Biochemist: The target is prefoldin subunit 1 from Euplotes crassus: MATNPDPTKYVDKNEVMKCQKAYLIADKQVGLVHESVQLAKTALQKNEITKRELEALTDHKVYKAVGRMFVLSKGDLKADLEAHTKDIQDEMVKYDEMMKTYKDKRDKAYQDLQNLAK

The starting binder is a nanobody, numbered sequentially: DVQLVESGGGLVQAGGSLRLSCAASGFTGVPLGMYWGRQAPGKGREWVSGIDWLGGNTAYASSVKGRFTISRDNAKNTLYLQMNNLKPEDTALYYCVKLTFTDVPGSNRVKLVNYWGQGTQVTVSS

The two are predicted to dock like this:
Amino acid sequence: MATNPDPTKYVDKNEVMKCQKAYLIADKQVGLVHESVQLAKTALQKNEITKRELEALTDHKVYKAVGRMFVLSKGDLKADLEAHTKDIQDEMVKYDEMMKTYKDKRDKAYQDLQNLAK
Amino acid sequence: DVQLVESGGGLVQAGGSLRLSCAASGFTGVPLGMYWGRQAPGKGREWVSGIDWLGGNTAYASSVKGRFTISRDNAKNTLYLQMNNLKPEDTALYYCVKLTFTDVPGSNRVKLVNYWGQGTQVTVSS
Repeated sequence: MATNPDPTKYVDKNEVMKCQKAYLIADKQVGLVHESVQLAKTALQKNEITKRELEALTDHKVYKAVGRMFVLSKGDLKADLEAHTKDIQDEMVKYDEMMKTYKDKRDKAYQDLQNLAK
Repeated sequence: DVQLVESGGGLVQAGGSLRLSCAASGFTGVPLGMYWGRQAPGKGREWVSGIDWLGGNTAYASSVKGRFTISRDNAKNTLYLQMNNLKPEDTALYYCVKLTFTDVPGSNRVKLVNYWGQGTQVTVSS
């Protein structure tokens, strides 16, 4: 052997696999939260477009497809869209907190894996 | 059979761009990370840019920061280096290195092994 191996370079396989598993689980959760954020952004954009189209209508009555048809006033539909937008924005705050949590777990798992390499 | 194969090198005018690839195959261990190094004629090896293979965190040498971008394939085991605004001092043999925890046969232990590619030449003319 050309060099004498450093004892810290030989590591218990179970320790490495445990760190890798923790990393992969957290990384998957980061990806899922990212997807949720992208869907929420799309829903916000759709709500904004719908709100602009509603503001352009001259008729004060519109139809909304919600399992069964019913007639809503322009003002009622605008309020519904704004409530839905608020709900999405509240979800996005929760997604930001989840993203931080899962990224911190992923970073810790990677740090633990790096420490095993020392 | 473990392989790292660099490609994408060549001759380019100053200010130009190249994208290097490093295809990894035959690895069975737990990856720790990958990096690009370079060796200019008559000089020692220089670390250029690294990425933790598991976390996607990146780092750059000060001489290339803002001009080079390291990335990886989502499907695993392929490393890229986008090199923009190339300068004659970027002329070098570029190689990739993969760090992997590799099984020790007949043992419940692993060891960290550095695997080196053969390199791809980048030449930047003034």

Where do they meet?

Structural biologist: All structures and binding effects here are computed, with none measured in a laboratory. The binder's CDR3 runs along the target's Lys9 to Lys13, pairing backbone to backbone. CDR1 and CDR2 lie against target helices, around Tyr23, Tyr110 and Leu113.

Biochemist: Is threonine in place of the binder's Val110 better, worse or a tie?

Structural biologist: A predicted tie, so the parent sequence stays. The pose shifts, but the similarly shaped threonine keeps this CDR3 position's backbone hydrogen bond to target Val11 and its contacts with Val11, Lys13 and Val16.

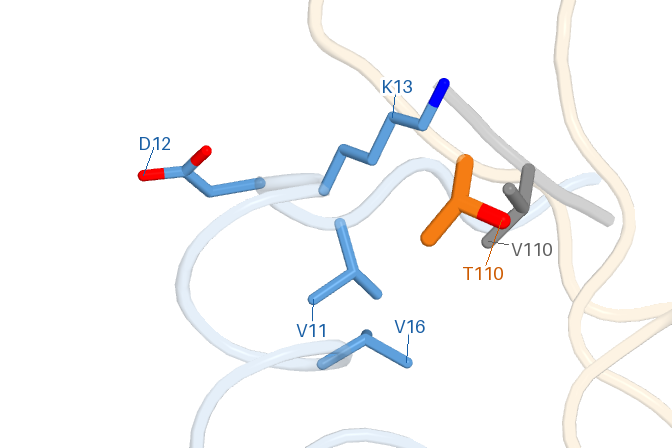
Threonine in place of Val110 near target Val11, Lys13 and Val16, with the old side chain gray, the new orange and target residues blue. The close-ups each come from a single predicted structure, whose polar contacts are dashed; the text follows the consensus of the predictions, so the two can differ.

Biochemist: Does tyrosine in place of Asp103, with alanine in place of Val110, improve binding?

Structural biologist: Likely improves, and this mutant becomes the parent sequence. In CDR3, Asp103 formed a salt bridge with target Lys13; tyrosine instead lies across Lys13, Val16 and Met17, plausibly covering more nonpolar surface. Alanine touches less but retains the backbone bond. This mutant alone cannot apportion the credit.

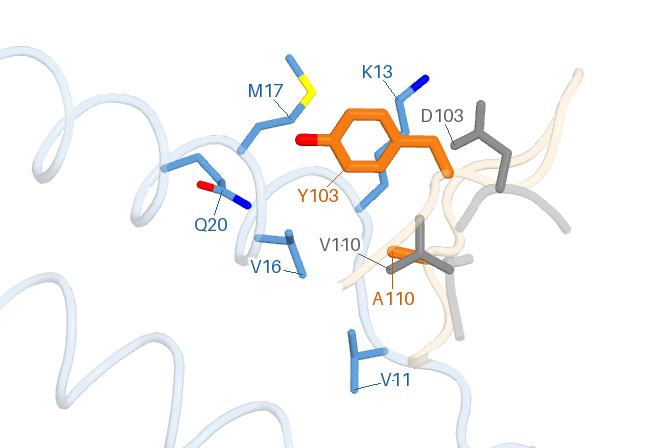
Tyrosine in place of Asp103 and alanine in place of Val110, with target Val11, Lys13, Val16 and Met17.

Biochemist: What happens to affinity with asparagine in place of both Leu54 and Phe101?

Structural biologist: Predicted affinity falls sharply, and no reliable complex emerges. Leu54 in CDR2 touched target Tyr23, Asp107 and Tyr110, while Phe101 in CDR3 nestled among Val11, Val16, Leu113, Leu116 and Ala117. Small polar amides probably suit such largely greasy surroundings poorly, though either swap could be responsible.

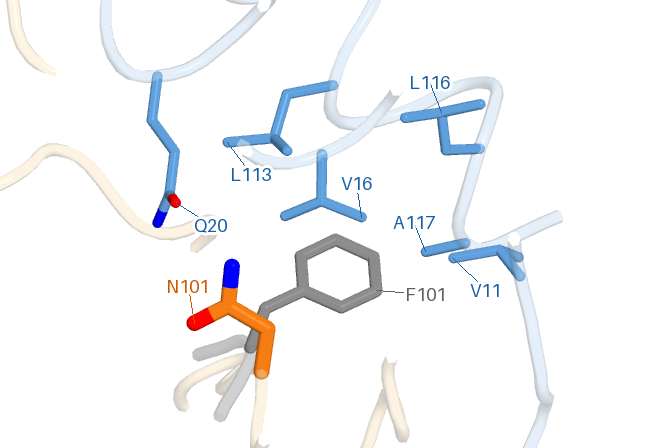
Asparagine in place of Phe101, with target Val11, Val16, Leu113, Leu116 and Ala117.

Biochemist: Does arginine in place of Gly55, with threonine in place of Val113, help or harm?

Structural biologist: It is predicted to help, and both swaps enter the parent sequence. Gly55 in CDR2 had no lasting contact, whereas arginine forms a salt bridge with target Asp107 and hydrogen bonds to Gln111 and Gln114. Binder position 113 makes no stable contact either way, so arginine is the likelier contributor, though the swaps aren't separated.

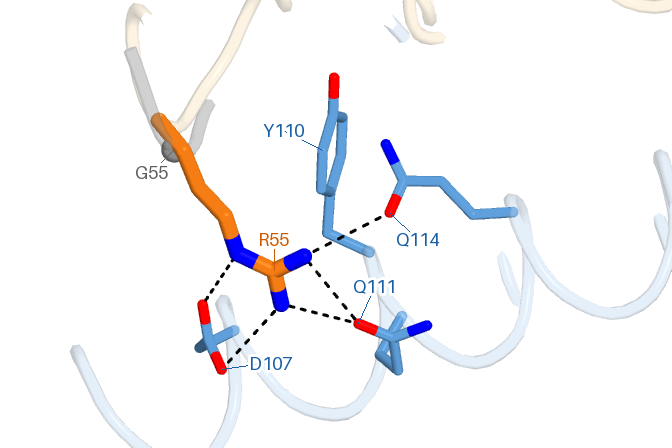
Arginine in place of Gly55, with target Asp107, Tyr110, Gln111 and Gln114.

Biochemist: How does threonine in place of Pro31 affect the favourability of binding?

Structural biologist: Computed favourability goes up, giving a new parent sequence. Both residues only graze target Tyr110, so their own contacts don't explain it. The binder's Tyr35 gains contacts with target Met1, Ala2 and Thr3, perhaps because removing proline lets CDR1 settle differently.

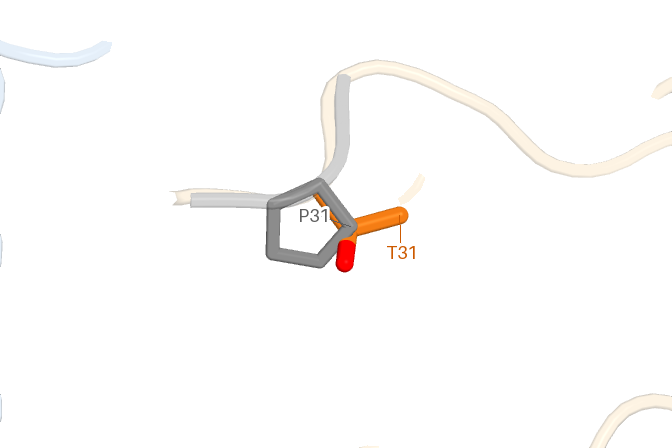
Threonine in place of Pro31, with no target residue near enough to draw.

Biochemist: Any penalty from methionine in place of Tyr35, with isoleucine in place of Leu112?

Structural biologist: Yes, a large predicted penalty. Tyr35 held the target's N-terminus through hydrogen bonds and packing, which methionine loses. In CDR3, isoleucine trades leucine's contacts with target Pro5 and Pro7 for Lys9, and the pose moves. Both swaps may loosen the hold on that tail.

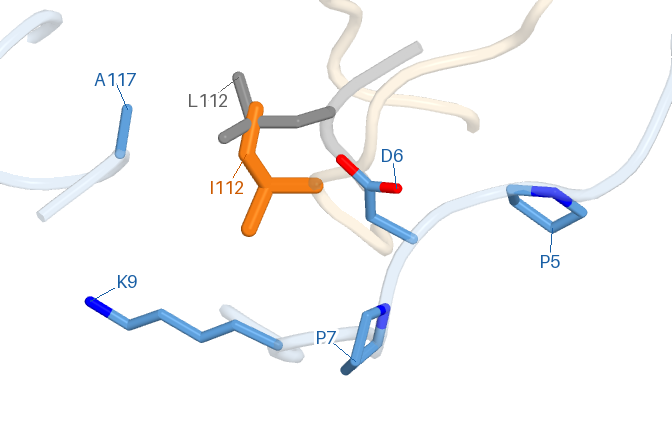
Isoleucine in place of Leu112, with target Pro5, Pro7, Lys9 and Ala117.

Biochemist: How would you rate aspartate in place of Tyr103?

Structural biologist: Far worse in the prediction. The salt bridge to target Lys13 returns, but tyrosine's contacts with Val16 and Met17 and its hydrogen bond to Gln20 disappear. This lone swap suggests the ring's coverage is worth more than the charge pair.

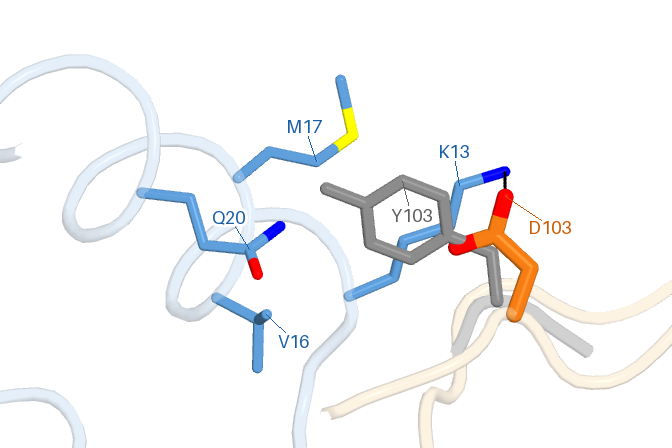
Aspartate in place of Tyr103, with target Lys13, Val16, Met17 and Gln20.

Biochemist: What is your estimate for phenylalanine in place of Leu54?

Structural biologist: It likely impairs binding. Leucine touched target Arg106 and Tyr110; phenylalanine reaches Gln20, Tyr23, Tyr110 and Leu113. But the binder shifts, and its Val30 loses its hold on target Gln20, Tyr23 and Leu24. The ring seems to win contacts at another residue's expense.

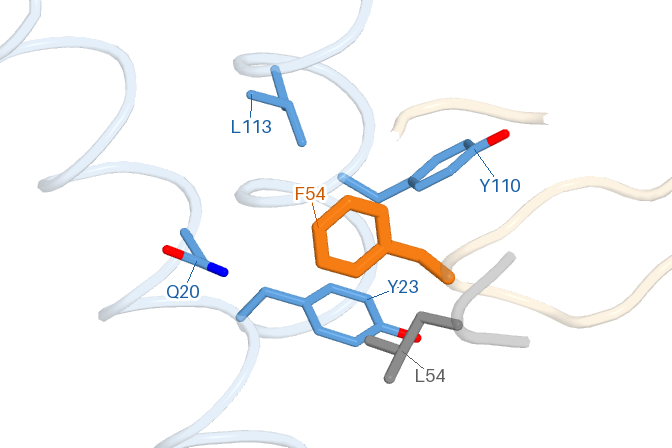
Phenylalanine in place of Leu54, with the old binder laid onto the new pose, near target Gln20, Tyr23, Tyr110 and Leu113.

Biochemist: And affinity with threonine in place of Val30 and alanine in place of Asn108?

Structural biologist: Expected affinity drops steeply, and the binder cannot be placed with confidence. Val30 in CDR1 sat among target Gln20, Tyr23, Leu24, Tyr110 and Leu113, where a hydroxyl may be unwelcome. Asn108 in CDR3 bonded to target Lys13 through its backbone, which alanine could in principle do too, but neither swap is isolated.

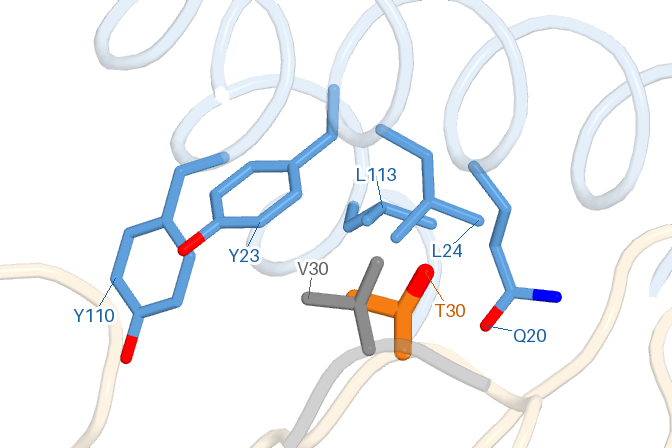
Threonine in place of Val30, laid onto the earlier pose, with target Gln20, Tyr23, Leu24, Tyr110 and Leu113.

Biochemist: Tell me plainly about proline in place of Thr31, with aspartate in place of Tyr103.

Structural biologist: It badly harms predicted binding. Aspartate touches only target Lys13, giving up Val16, Met17 and Gln20. Proline skims target Tyr110 as threonine did, while the binder's Leu32 and Tyr35 lose their bonds to target Met1. Aspartate was costly alone, so proline's share is unclear.

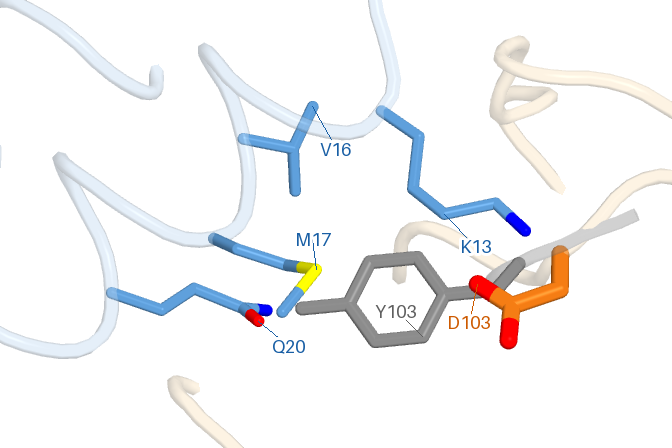
Aspartate in place of Tyr103, with target Lys13, Val16, Met17 and Gln20.

Biochemist: How favourable is binding with arginine in place of Leu32 and tyrosine in place of Gly50?

Structural biologist: Modelled favourability goes far down. Leu32 in CDR1 touched target Met1 and Tyr110 and bonded to both through its backbone; arginine reaches Gln114 instead. In CDR2, glycine brushed target Ala2, and tyrosine merely brushes Met1. The pose shifts, possibly because one or both larger side chains crowd the target's N-terminus.

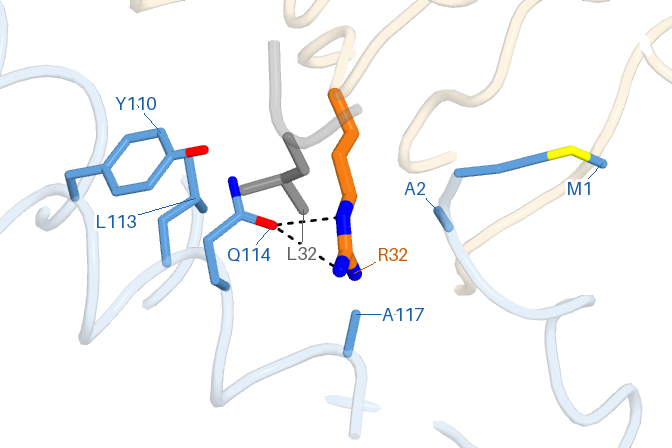
Arginine in place of Leu32, with target Met1, Tyr110 and Gln114.

Biochemist: Is there a cost to phenylalanine in place of Asp52?

Structural biologist: Yes, a heavy predicted cost, with no trustworthy pose. Asp52 in CDR2 hydrogen-bonded to target Tyr110, Gln114 and the Met1 backbone. A phenyl ring cannot replace those bonds and is probably too bulky for this junction.

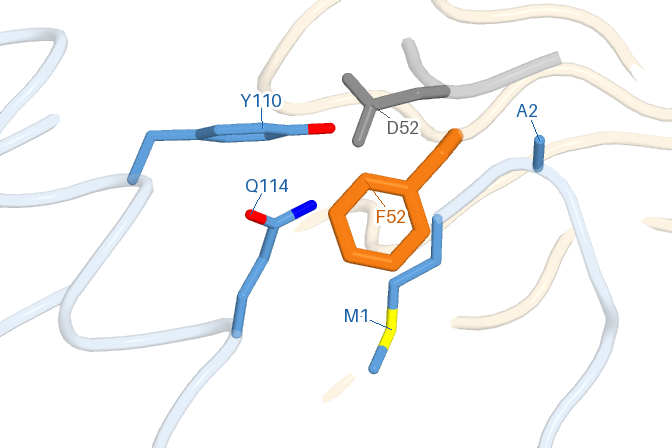
Phenylalanine in place of Asp52, laid onto the earlier pose, with target Met1, Tyr110 and Gln114.

Biochemist: Better, worse or a tie for arginine in place of Tyr103, with glycine in place of Arg109?

Structural biologist: Predicted to be much worse, without a convincing complex. Arginine would put positive charge beside target Lys13, where tyrosine fitted. Glycine removes the side chain that rested against target Tyr10 and may slacken CDR3. Either could account for the loss.

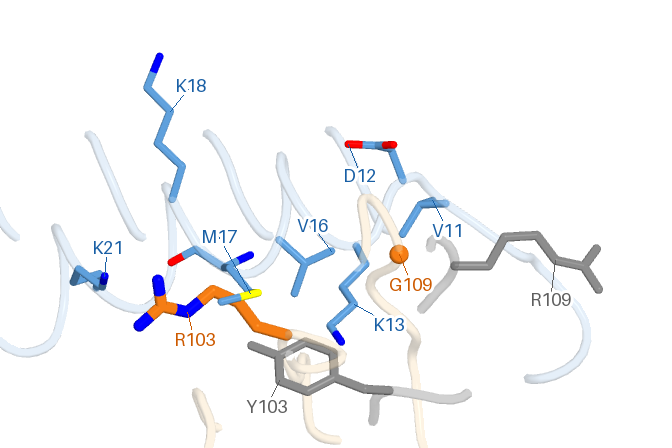
Arginine in place of Tyr103 and glycine in place of Arg109, laid onto the earlier pose, near target Val11, Lys13, Val16 and Met17.

Biochemist: What do you expect from phenylalanine in place of Leu54, with aspartate in place of Tyr103?

Structural biologist: Binding is likely impaired severely. Phenylalanine again reaches target Tyr23 while the binder's Val30 loses it, and aspartate keeps only target Lys13. Each swap scored poorly alone, and neither rescues the other.

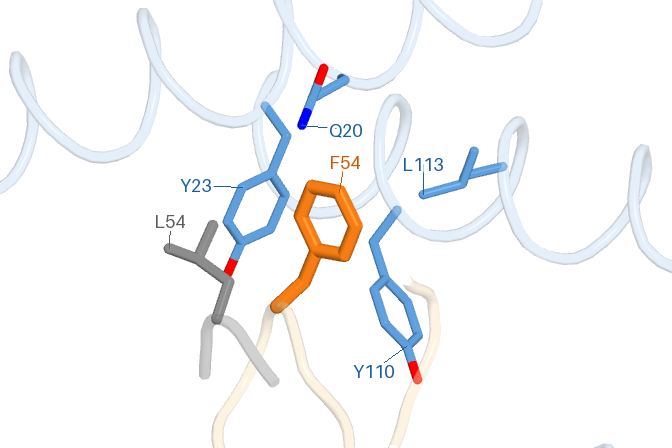
Phenylalanine in place of Leu54, with the old binder laid onto the new pose, near target Gln20, Tyr23, Tyr110 and Leu113.

Biochemist: Where does affinity go with isoleucine in place of Arg55 and tryptophan in place of Thr100?

Structural biologist: Computed affinity falls a long way. Isoleucine still touches target Tyr110 but cannot make arginine's polar links to Asp107, Gln111 and Gln114. Thr100 in CDR3 just grazed target Gln20, and tryptophan finds no lasting partner. The lost links are a plausible cause, though tryptophan's bulk may also matter.

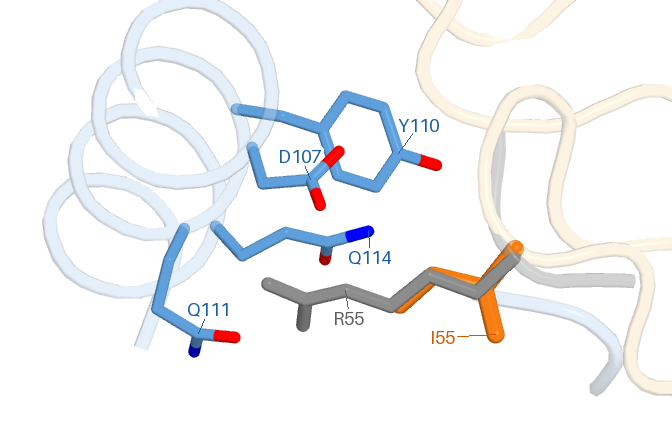
Isoleucine in place of Arg55, with target Asp107, Tyr110, Gln111 and Gln114.

Biochemist: Does glycine in place of Arg55, with phenylalanine in place of Arg109, help or harm?

Structural biologist: It harms predicted binding greatly. Phenylalanine preserves the contact with target Tyr10, but glycine only skims Tyr23 and Tyr110, forfeiting the salt bridge and hydrogen bonds. That again points to Arg55, without isolating it.

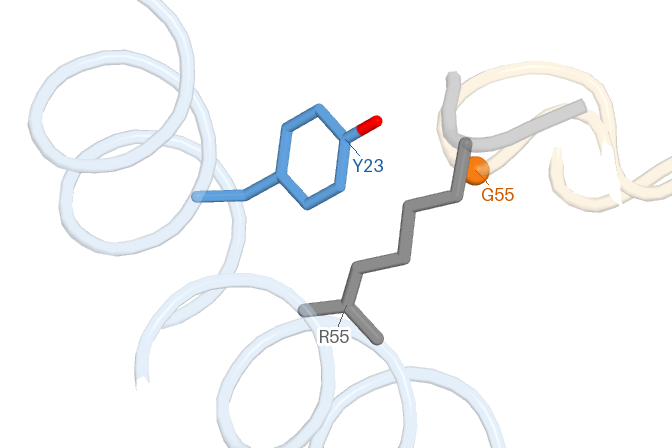
Glycine in place of Arg55, with the old binder laid onto the new pose, near target Tyr23.

Biochemist: Which design comes out best overall?

Structural biologist: The parent sequence carrying Thr31, Arg55, Tyr103, Ala110 and Thr113: DVQLVESGGGLVQAGGSLRLSCAASGFTGVTLGMYWGRQAPGKGREWVSGIDWLRGNTAYASSVKGRFTISRDNAKNTLYLQMNNLKPEDTALYYCVKLTFTYVPGSNRAKLTNYWGQGTQVTVSS

It is predicted to bind far better than the start, with moderate confidence in the interface.

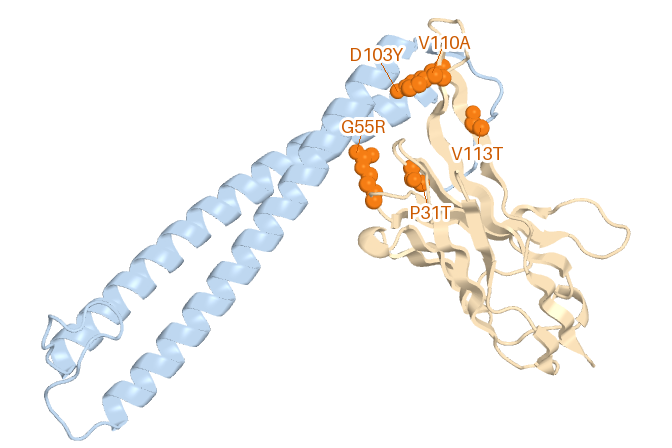
The whole final complex, target pale blue and binder pale orange, with side chains that differ from the start as orange spheres.

Biochemist: So what does this target want from a binder?

Structural biologist: The predictions favor CDR3 backbone pairing around target Val11, with tyrosine at binder position 103 covering target Lys13, Val16 and Met17. In CDR2 they favor a small hydrogen-bond acceptor, Asp52, and leucine over phenylalanine at 54. Threonine beats proline at 31, apparently indirectly.

On the weaker evidence of paired swaps, they favor Arg55 facing the target's Asp107 and nearby glutamines, nonpolar Val30 and Phe101 against its helices, and Leu32, Tyr35 and Leu112 holding its N-terminal tail. Avoid charge at binder position 103, bulky rings at 52 or 54, and polar replacements in the greasy patches.